Engineer: The target is the inorganic pyrophosphatase Ppa from Desulfosarcina, possibly just one domain of it. The binder is a nanobody, numbered sequentially along its chain.

Target sequence: MAVITTLQKADKFEIEKYKPPKDIRSLSKTHVPYSGSPQKHPLEPDQIILIPDPYNPKSPYLEFSKNDITHVEKLANVVNMAGETVTMARIWVKKGSLAIHCTPFQVTSL

Starting nanobody: EVQLVESGGGLVQAGGSLRLSCVASGIFSYFHMGAWYRQPPGNERDWVATILASFTFYADSVKGRFTVSRDNAKNTLYLQMNSLEPEDTATYYCWDFVFFIWGQGTLVTVSS

Predicted starting complex, target first:
């Protein structure tokens, strides 16, 4: 529950430092697009967090290395479930790179 | 313009199965990232399942009973619902992460 809310309050990833793709057909041969709200990683400065679903506080989220991202498209901002405006982007990630997906879960008793 | 149309809802007895479909119409849709939500009567909209590329994720309440899948050739996202319970009664919505749009919803009623 609190994990996504905390991540959405982290500093925003600086998408302005990237150019959007000009030739999506060619880029798609070597890259995979991912859409979501991009945030700076709270602990690892070379990593970013991508939150695909701004409406789900239990959403899985993704971690990528900045070095694997070559192009970024800005998408329309959305308003999340807390009423906050969040930046949305499509990032283009090199095929073959390693990334992490994280899923919050509730720790249960026996 | 892109539109999402859910279908496959209806009345089913507890223990039954339904398969919901969400078809994206228009020029461009990537169901490689999509989700299903549901809104029980009188309650808020709750997350059900997510597909991110080759990975699928489920709310604890549906894990093992529901399966999300896609058919890229048909531009369609599916939700296979098995072992339905009365608590699964809700309007089910698909959500497209590329265009950030909702469908109109499809009602599922599970009777005891």
């Amino acid at each position: 529950m609190a994990v996504i809310t905390t991540l959405q309050k982290a500093d925003k990833f600086e998408i302005e430092k990237y150019k959007p793709p000009k030739d999506i057909r060619s880029l798609s041969k070597t890259h995979v697009p991912y859409s979501g709200s991009p945030q700076k990683h709270p602990l690892e400065p070379d990593q970013i967090i991508l939150i695909p679903d701004p409406y789900n506080p239990k959403s899985p989220y993704l971690e990528f290395s900045k070095n694997d991202i070559t192009h970024v498209e800005k998408l329309a901002n959305v308003v999340n479930m807390a009423g906050e405006t969040v930046t949305m982007a499509r990032i283009w990630v090199k095929k073959g790179s390693l990334a992490i997906h994280c899923t919050p879960f509730q720790v249960t008793s026996l | 313009e892109v539109q999402l149309v859910e279908s496959g809802g209806g009345l089913v007895q507890a223990g039954g199965s339904l398969r919901l479909s969400c078809v994206a119409s228009g020029i461009f849709s990537y169901f490689h990232m999509g989700a299903w939500y549901r809104q029980p009567p009188g309650n808020e909209r709750d997350w059900v399942a997510t597909i991110l590329a080759s990975f699928t994720f489920y709310a604890d309440s549906v894990k093992g009973r529901f399966t999300v899948s896609r058919d890229n050739a048909k531009n369609t996202l599916y939700l296979q619902m098995n072992s339905l319970e009365p608590e699964d009664t809700a309007t089910y919505y698909c959500w497209d992460f590329v265009f950030f749009i909702w469908g109109q919803g499809t009602l599922v009623t599970v009777s005891s």

What is the site like?

Analyst: It combines target strand residues such as Pro33, Ser35, Pro60 and His101 with a loop around Pro52, Asp53 and Tyr55. The nanobody meets it with all three CDRs and some framework, largely through aromatic side chains. The structures are computed, so every effect on binding is a prediction rather than a measurement. Each variant is compared with the incumbent, the best design so far.

Engineer: What about F57L? The binder's Phe57, in CDR2, rests against the target's Pro60, His101 and Thr103.

Analyst: Predicted affinity is about level, so the starting design stays. Leucine keeps Pro60 and Thr103 but loses His101, suggesting that a sizeable aliphatic group can substitute for the ring.

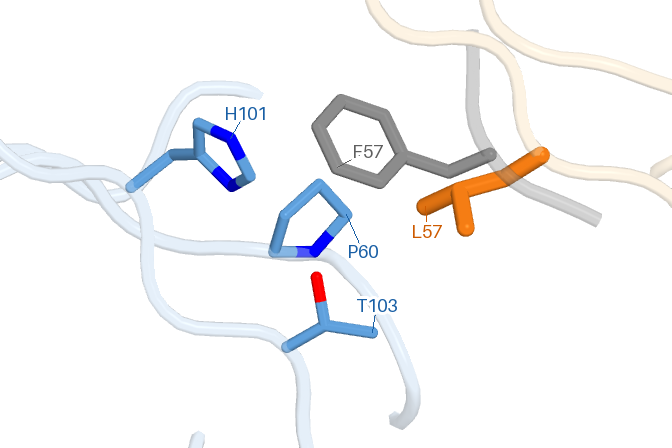
F57L near target Pro60, His101 and Thr103, with the old side chain gray, the new one orange and target residues blue. Throughout, dashed lines are the polar contacts of just the one model drawn; the description keeps to bonds found in a majority of the models.

Engineer: And L52Q with F97Y? Leu52 in CDR2 touches the target's Pro52, Pro60 and Leu62, while Phe97 in CDR3 touches its Pro52 and Asp53.

Analyst: The pair comes out behind in the prediction, with no reliable placement. Both replacements add polarity near the target's Pro52, and either could be responsible.

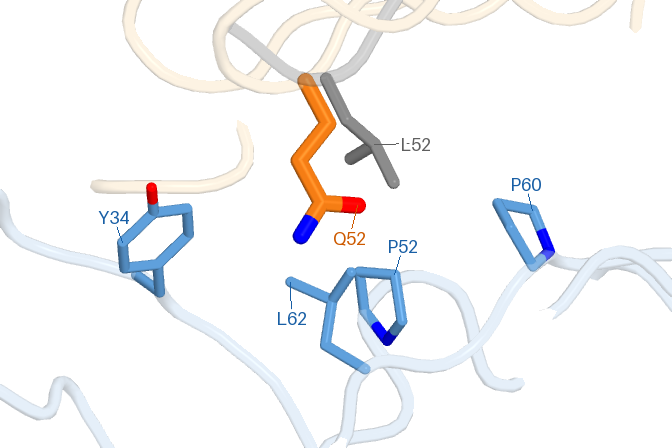
L52Q with target Tyr34, Pro52, Pro60 and Leu62.

Engineer: Take H32R with A35V, in CDR1. His32 hydrogen-bonds to the target's Pro33 backbone and touches its Tyr34; Ala35 grazes its Asp53.

Analyst: This variant is less likely to bind, by the model, and its position is uncertain. Either larger side chain might crowd the interface.

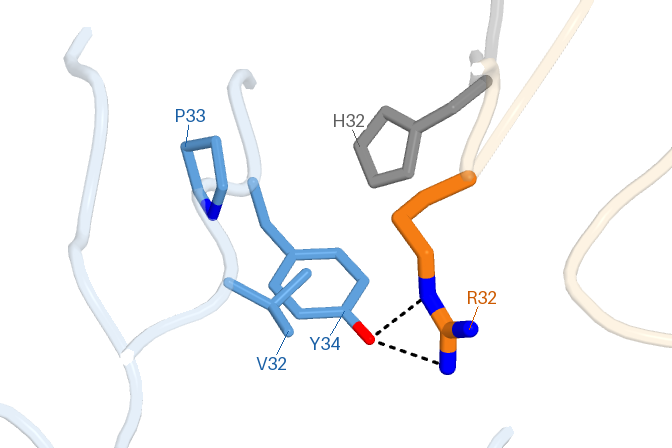
H32R with target Val32, Pro33 and Tyr34.

Engineer: What does V98T do? Val98 in CDR3 only brushes the target's Leu75 and Arg90.

Analyst: Predicted affinity is much higher, and this becomes the incumbent. Thr98 hydrogen-bonds through its backbone to Arg90. The binder's Trp95 gains a hydrogen bond to the target's Asp53, while its Leu52 leaves the target's Leu62. Threonine resembles valine in shape but is polar, so it may settle the loop better beside a charged residue.

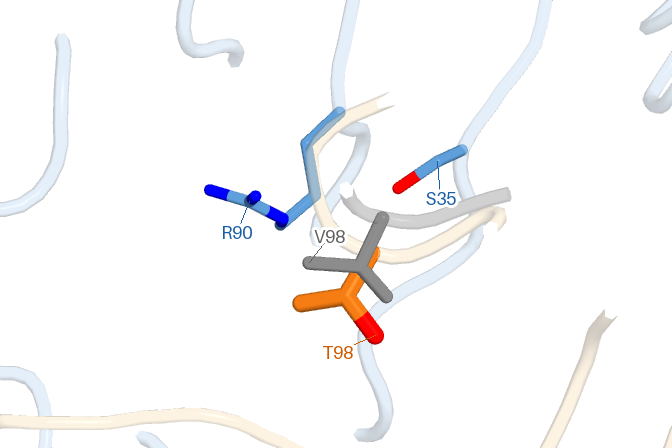
V98T with target Ser35 and Arg90.

Engineer: With Thr98 kept, what about L52V and F55K, in CDR2? Leu52 now contacts the target's Pro52 and Pro60, and Phe55 its His101.

Analyst: They come out far behind in the prediction. Val52 keeps both prolines and adds Leu62, and Lys55 still meets His101, so the contacts don't explain the drop.

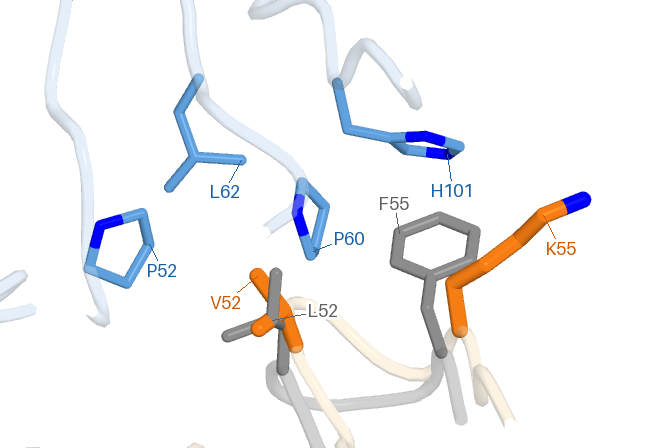
L52V and F55K with target Pro52, Pro60, Leu62 and His101.

Engineer: And M33L? Met33 in CDR1 lies against the target's Tyr34 and Pro52.

Analyst: By the model, binding is much less likely, and no dependable complex emerges. Branched leucine may fit poorly among the present neighbours, where flexible methionine can adapt.

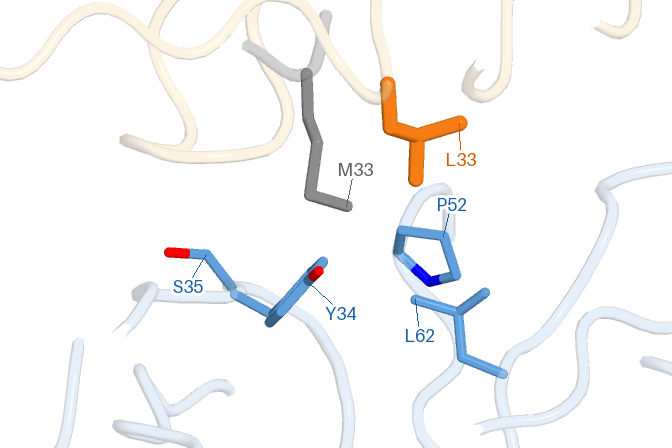
M33L with target Tyr34, Ser35, Pro52 and Leu62.

Engineer: Suppose M33L comes with F99Y. Besides Met33's contacts, that involves Phe99 in CDR3, which skims the target's Arg90.

Analyst: Predicted affinity is again far lower, with the placement unresolved. The added hydroxyl doesn't offset M33L, and its own effect is unclear.

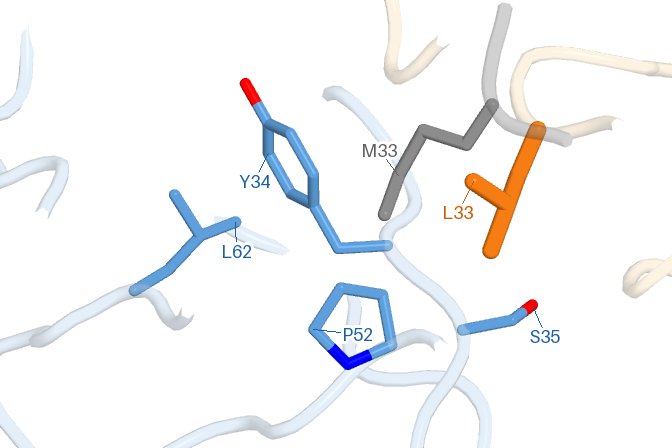
M33L with target Tyr34, Ser35, Pro52 and Leu62.

Engineer: How about H32Y with F57V? His32 touches the target's Pro33 and bonds to its backbone; Phe57 covers its Pro60, His101 and Thr103.

Analyst: The prediction puts this well behind. Tyr32 touches Val32 instead, without the hydrogen bond, and Val57 retains only Pro60. Either loss could matter.

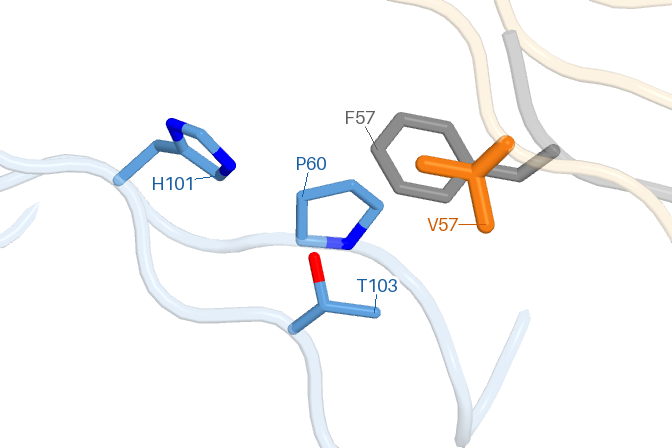
F57V with target Pro60, His101 and Thr103.

Engineer: And L52F with F55P, where Leu52 meets the target's Pro52 and Pro60, and Phe55 its His101?

Analyst: This is far less likely to bind, by the model. Those contacts survive, Phe52 adds Leu62, and the binder's Tyr30 reaches the target's Ser28, but Trp95 loses its bond to Asp53. Extra bulk or proline's rigid backbone may shift the binder.

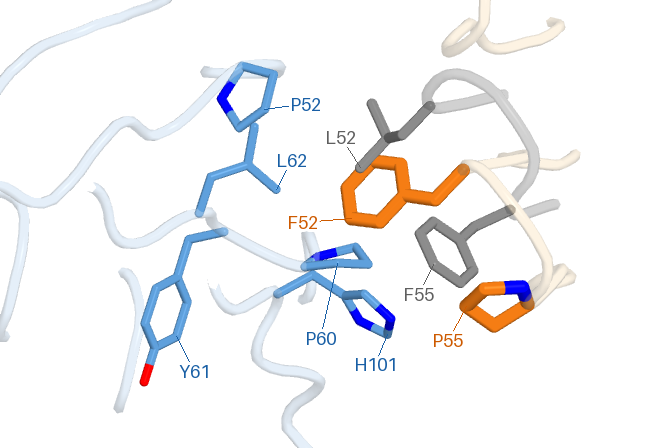
L52F and F55P with target Pro52, Pro60, Tyr61, Leu62 and His101.

Engineer: Consider F28Y with F57I. Phe28 in CDR1 touches the target's helical Ile24, and Phe57 its Pro60, His101 and Thr103.

Analyst: Predicted affinity is lower. Tyr28 has no lasting contact, and Ile57 keeps only Pro60. The binder's Phe55 also reaches Pro60, but Trp95's bond goes. Reduced nonpolar contact at either position is a plausible cause.

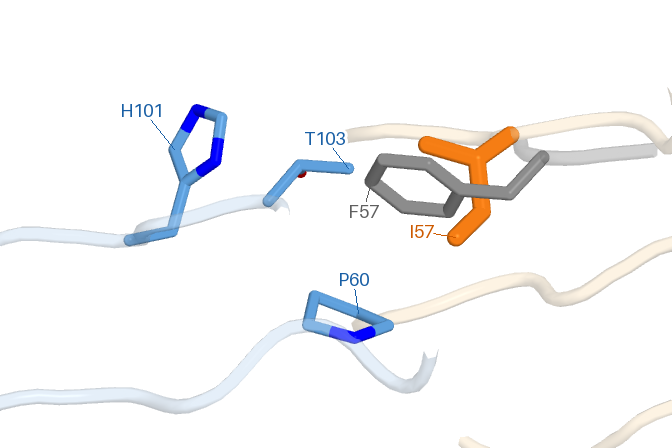
F57I with target Pro60, His101 and Thr103.

Engineer: What of Y30L with F97Y? Tyr30 in CDR1 leans on the target's Pro33. Phe97 touches its Pro52 and Asp53 and has a backbone hydrogen bond to its Ser35.

Analyst: They fall far behind in the prediction, without a trustworthy structure. Losing a ring against proline or enlarging residue 97 could each hurt.

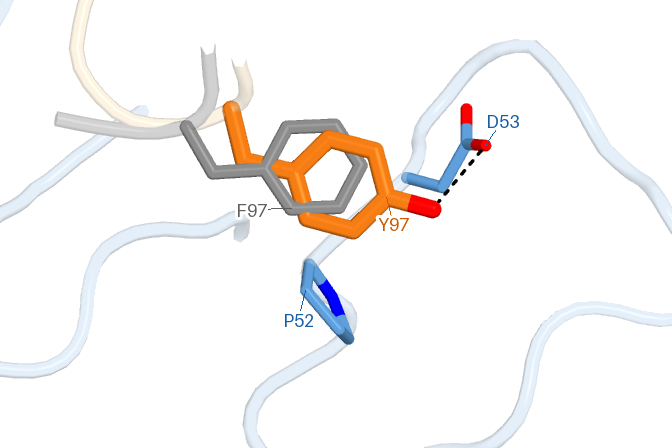
F97Y with target Pro52 and Asp53.

Engineer: And Y30E with F55K, replacing the rings against the target's Pro33 and His101?

Analyst: The model makes binding much less likely. Glu30 finds no stable partner, Lys55 stays by His101, and Trp95's bond disappears. Charged groups probably replace these ring surfaces poorly.

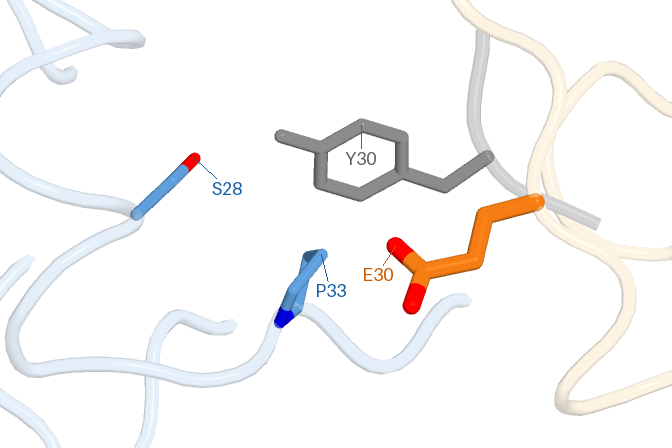
Y30E with target Ser28 and Pro33.

Engineer: What about F28Y with L52F? Phe28 meets the target's Ile24, and Leu52 its Pro52 and Pro60.

Analyst: Predicted affinity is much lower, and the binder's position is doubtful. Both replacements add bulk, but their effects can't be separated.

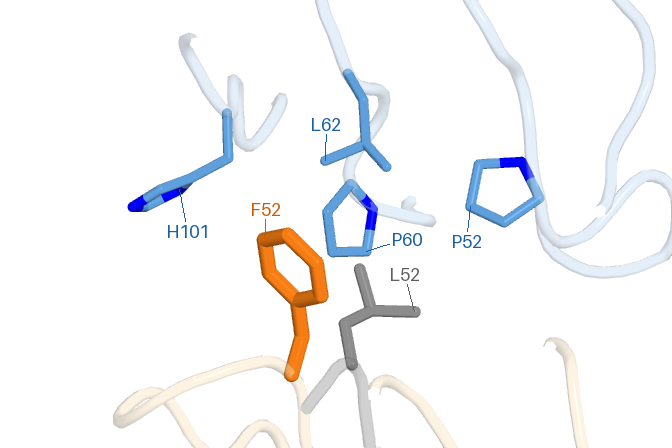
L52F with target Pro52, Pro60, Leu62 and His101.

Engineer: Take F57Y with F100H. Phe57 sits on the target's Pro60, His101 and Thr103. Phe100 in CDR3 spans its Ser35, Gly36, Pro52, Leu75, Val78 and Met88.

Analyst: This comes out far behind in the prediction. Tyr57 keeps its contacts and adds a hydrogen bond to His101, but His100 holds only Val78 and Met88. Trp95 and Phe97 lose their hydrogen bonds to the target. A smaller, polar ring in that greasy patch is the likelier cause, though it isn't isolated.

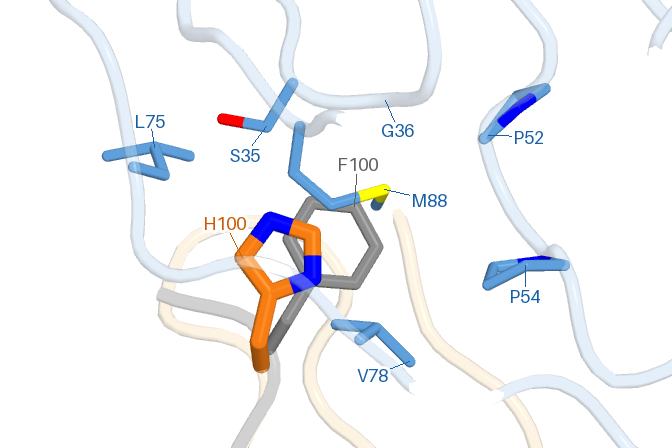
F100H with target Ser35, Gly36, Pro52, Pro54, Leu75, Val78 and Met88.

Engineer: And F57V alone, at the target's Pro60, His101 and Thr103?

Analyst: It is less likely to bind, by the model. Valine keeps Pro60 and Thr103, as leucine did, so the partners don't explain the difference; it may simply cover less surface. The steeper earlier drop suggests H32Y added a cost.

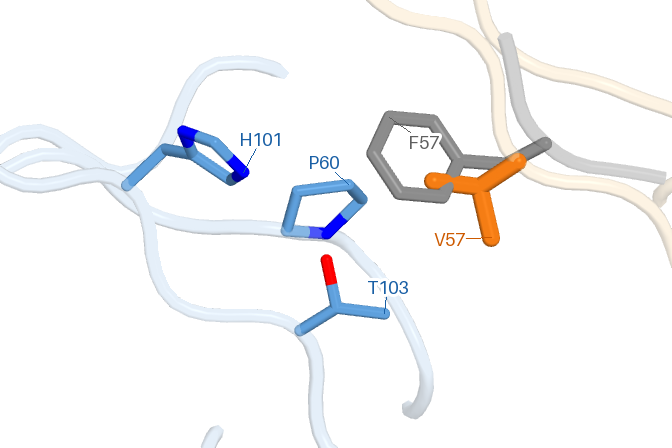
F57V with target Pro60, His101 and Thr103.

Engineer: What about F55K alone, removing the ring against the target's His101?

Analyst: Predicted affinity is lower. Lys55 makes no persistent contact, and the binder's Phe28 leaves the target's Ile24. Lysine probably lacks the flat face that suits histidine. Both earlier F55K pairs fared worse still, implicating L52V and Y30E too.

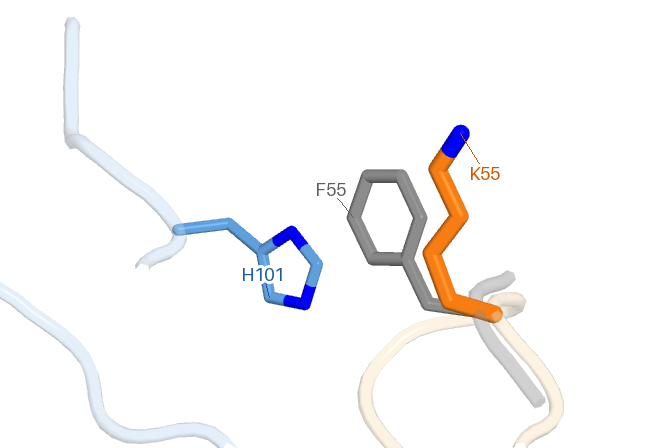
F55K with target His101.

Engineer: And L52Q alone, where leucine contacts the target's Pro52 and Pro60?

Analyst: It lands far behind in the prediction, with no convincing placement. These proline rings probably offer a polar amide little in exchange for the water it sheds.

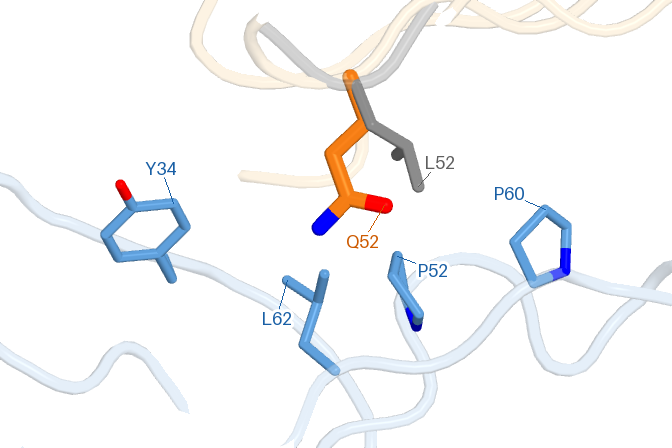
L52Q, laid onto the earlier design's pose, with target Tyr34, Pro52, Pro60 and Leu62.

Engineer: How does F57D fare, given Phe57's contacts with the target's Pro60, His101 and Thr103?

Analyst: Binding is less likely, by the model. Asp57 trades them for a salt bridge with the target's Lys58. The binder's Ile27, Leu52 and Phe55 gain the target's Arg25, Leu62 and Pro60 respectively, while Trp95's bond is lost. The ion pair apparently doesn't repay the lost nonpolar cover.

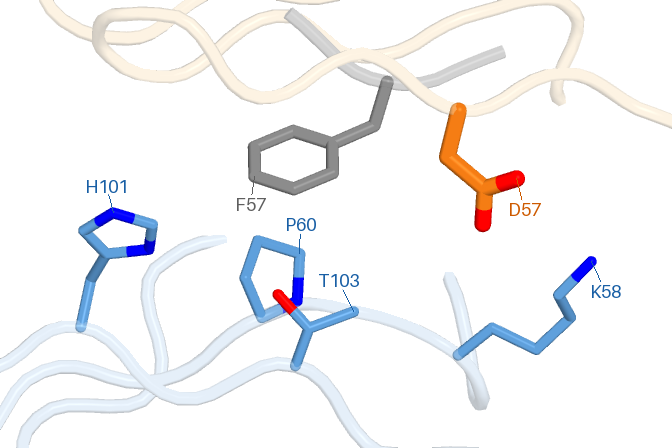
F57D with target Lys58, Pro60, His101 and Thr103.

Engineer: And M33L with F97N? Met33 touches the target's Tyr34 and Pro52; Phe97 touches its Pro52 and Asp53, with a backbone bond to its Ser35.

Analyst: The pair comes out far ahead in the prediction and becomes the incumbent. Leu33 keeps Pro52. Asn97 retains the backbone bond, nestles against Ser35 and adds hydrogen bonds to the Ser35 and Pro52 backbones. The binder's Phe28 gains the target's Arg25, and His32 its Val32. Tyr30 leaves Pro33, and Leu52 moves from the prolines to His101.

The small amide probably satisfies the target's backbone and may make room for leucine. It reverses the result of M33L alone, but without a variant carrying only F97N, Leu33's contribution is unknown.

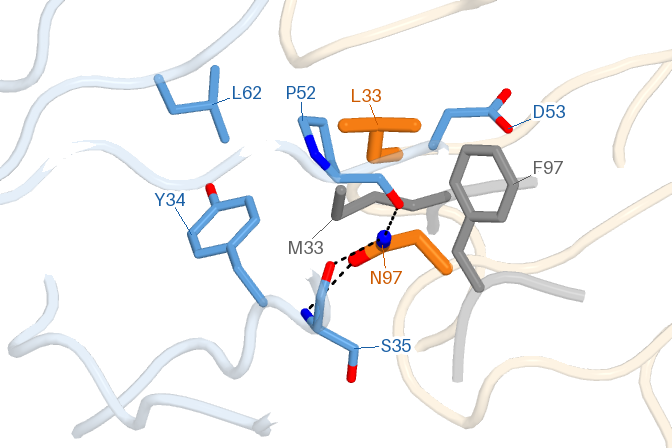
F97N and M33L with target Tyr34, Ser35, Pro52, Asp53 and Leu62.

Engineer: Which design is best overall?

Analyst: The one carrying V98T, M33L and F97N. Its predicted affinity is far higher than the start's, and its interface is modelled with confidence.

Final nanobody: EVQLVESGGGLVQAGGSLRLSCVASGIFSYFHLGAWYRQPPGNERDWVATILASFTFYADSVKGRFTVSRDNAKNTLYLQMNSLEPEDTATYYCWDNTFFIWGQGTLVTVSS

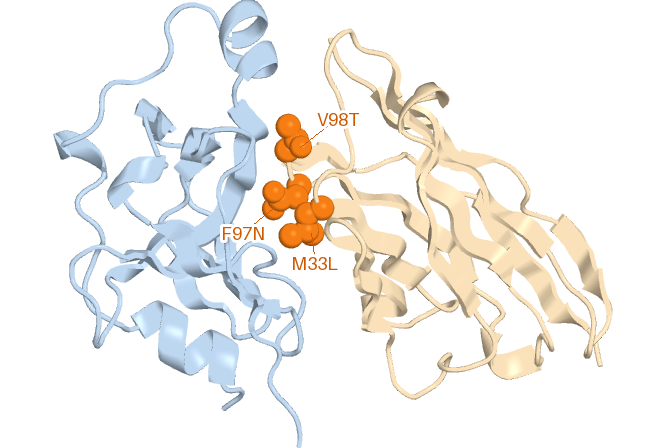
The whole final complex, target pale blue and binder pale orange, with side chains that differ from the start as orange spheres.

Engineer: So what does this target want from a binder?

Analyst: The predictions favor compact polar residues in CDR3, surrounded by nonpolar contact. Asn97, paired with Leu33, bonds to the target's Ser35 and Pro52 backbones, while Thr98's backbone bonds to its Ser35 and Arg90. Phe100 supplies a hydrophobic ring against the target's Val78 and Met88. In CDR2, they favor leucine at 52, phenylalanine at 55, and a large nonpolar residue at 57 over the target's Pro60 and Thr103. The binder's unvaried Tyr37 and Asp60 pair with the target's Asp53 and Lys58.

The predictions disfavor glutamine at 52, lysine at 55, valine or aspartate at 57, and Leu33 while Phe97 remains. Tyr97 and His100 also look unpromising, though they appear only alongside other replacements.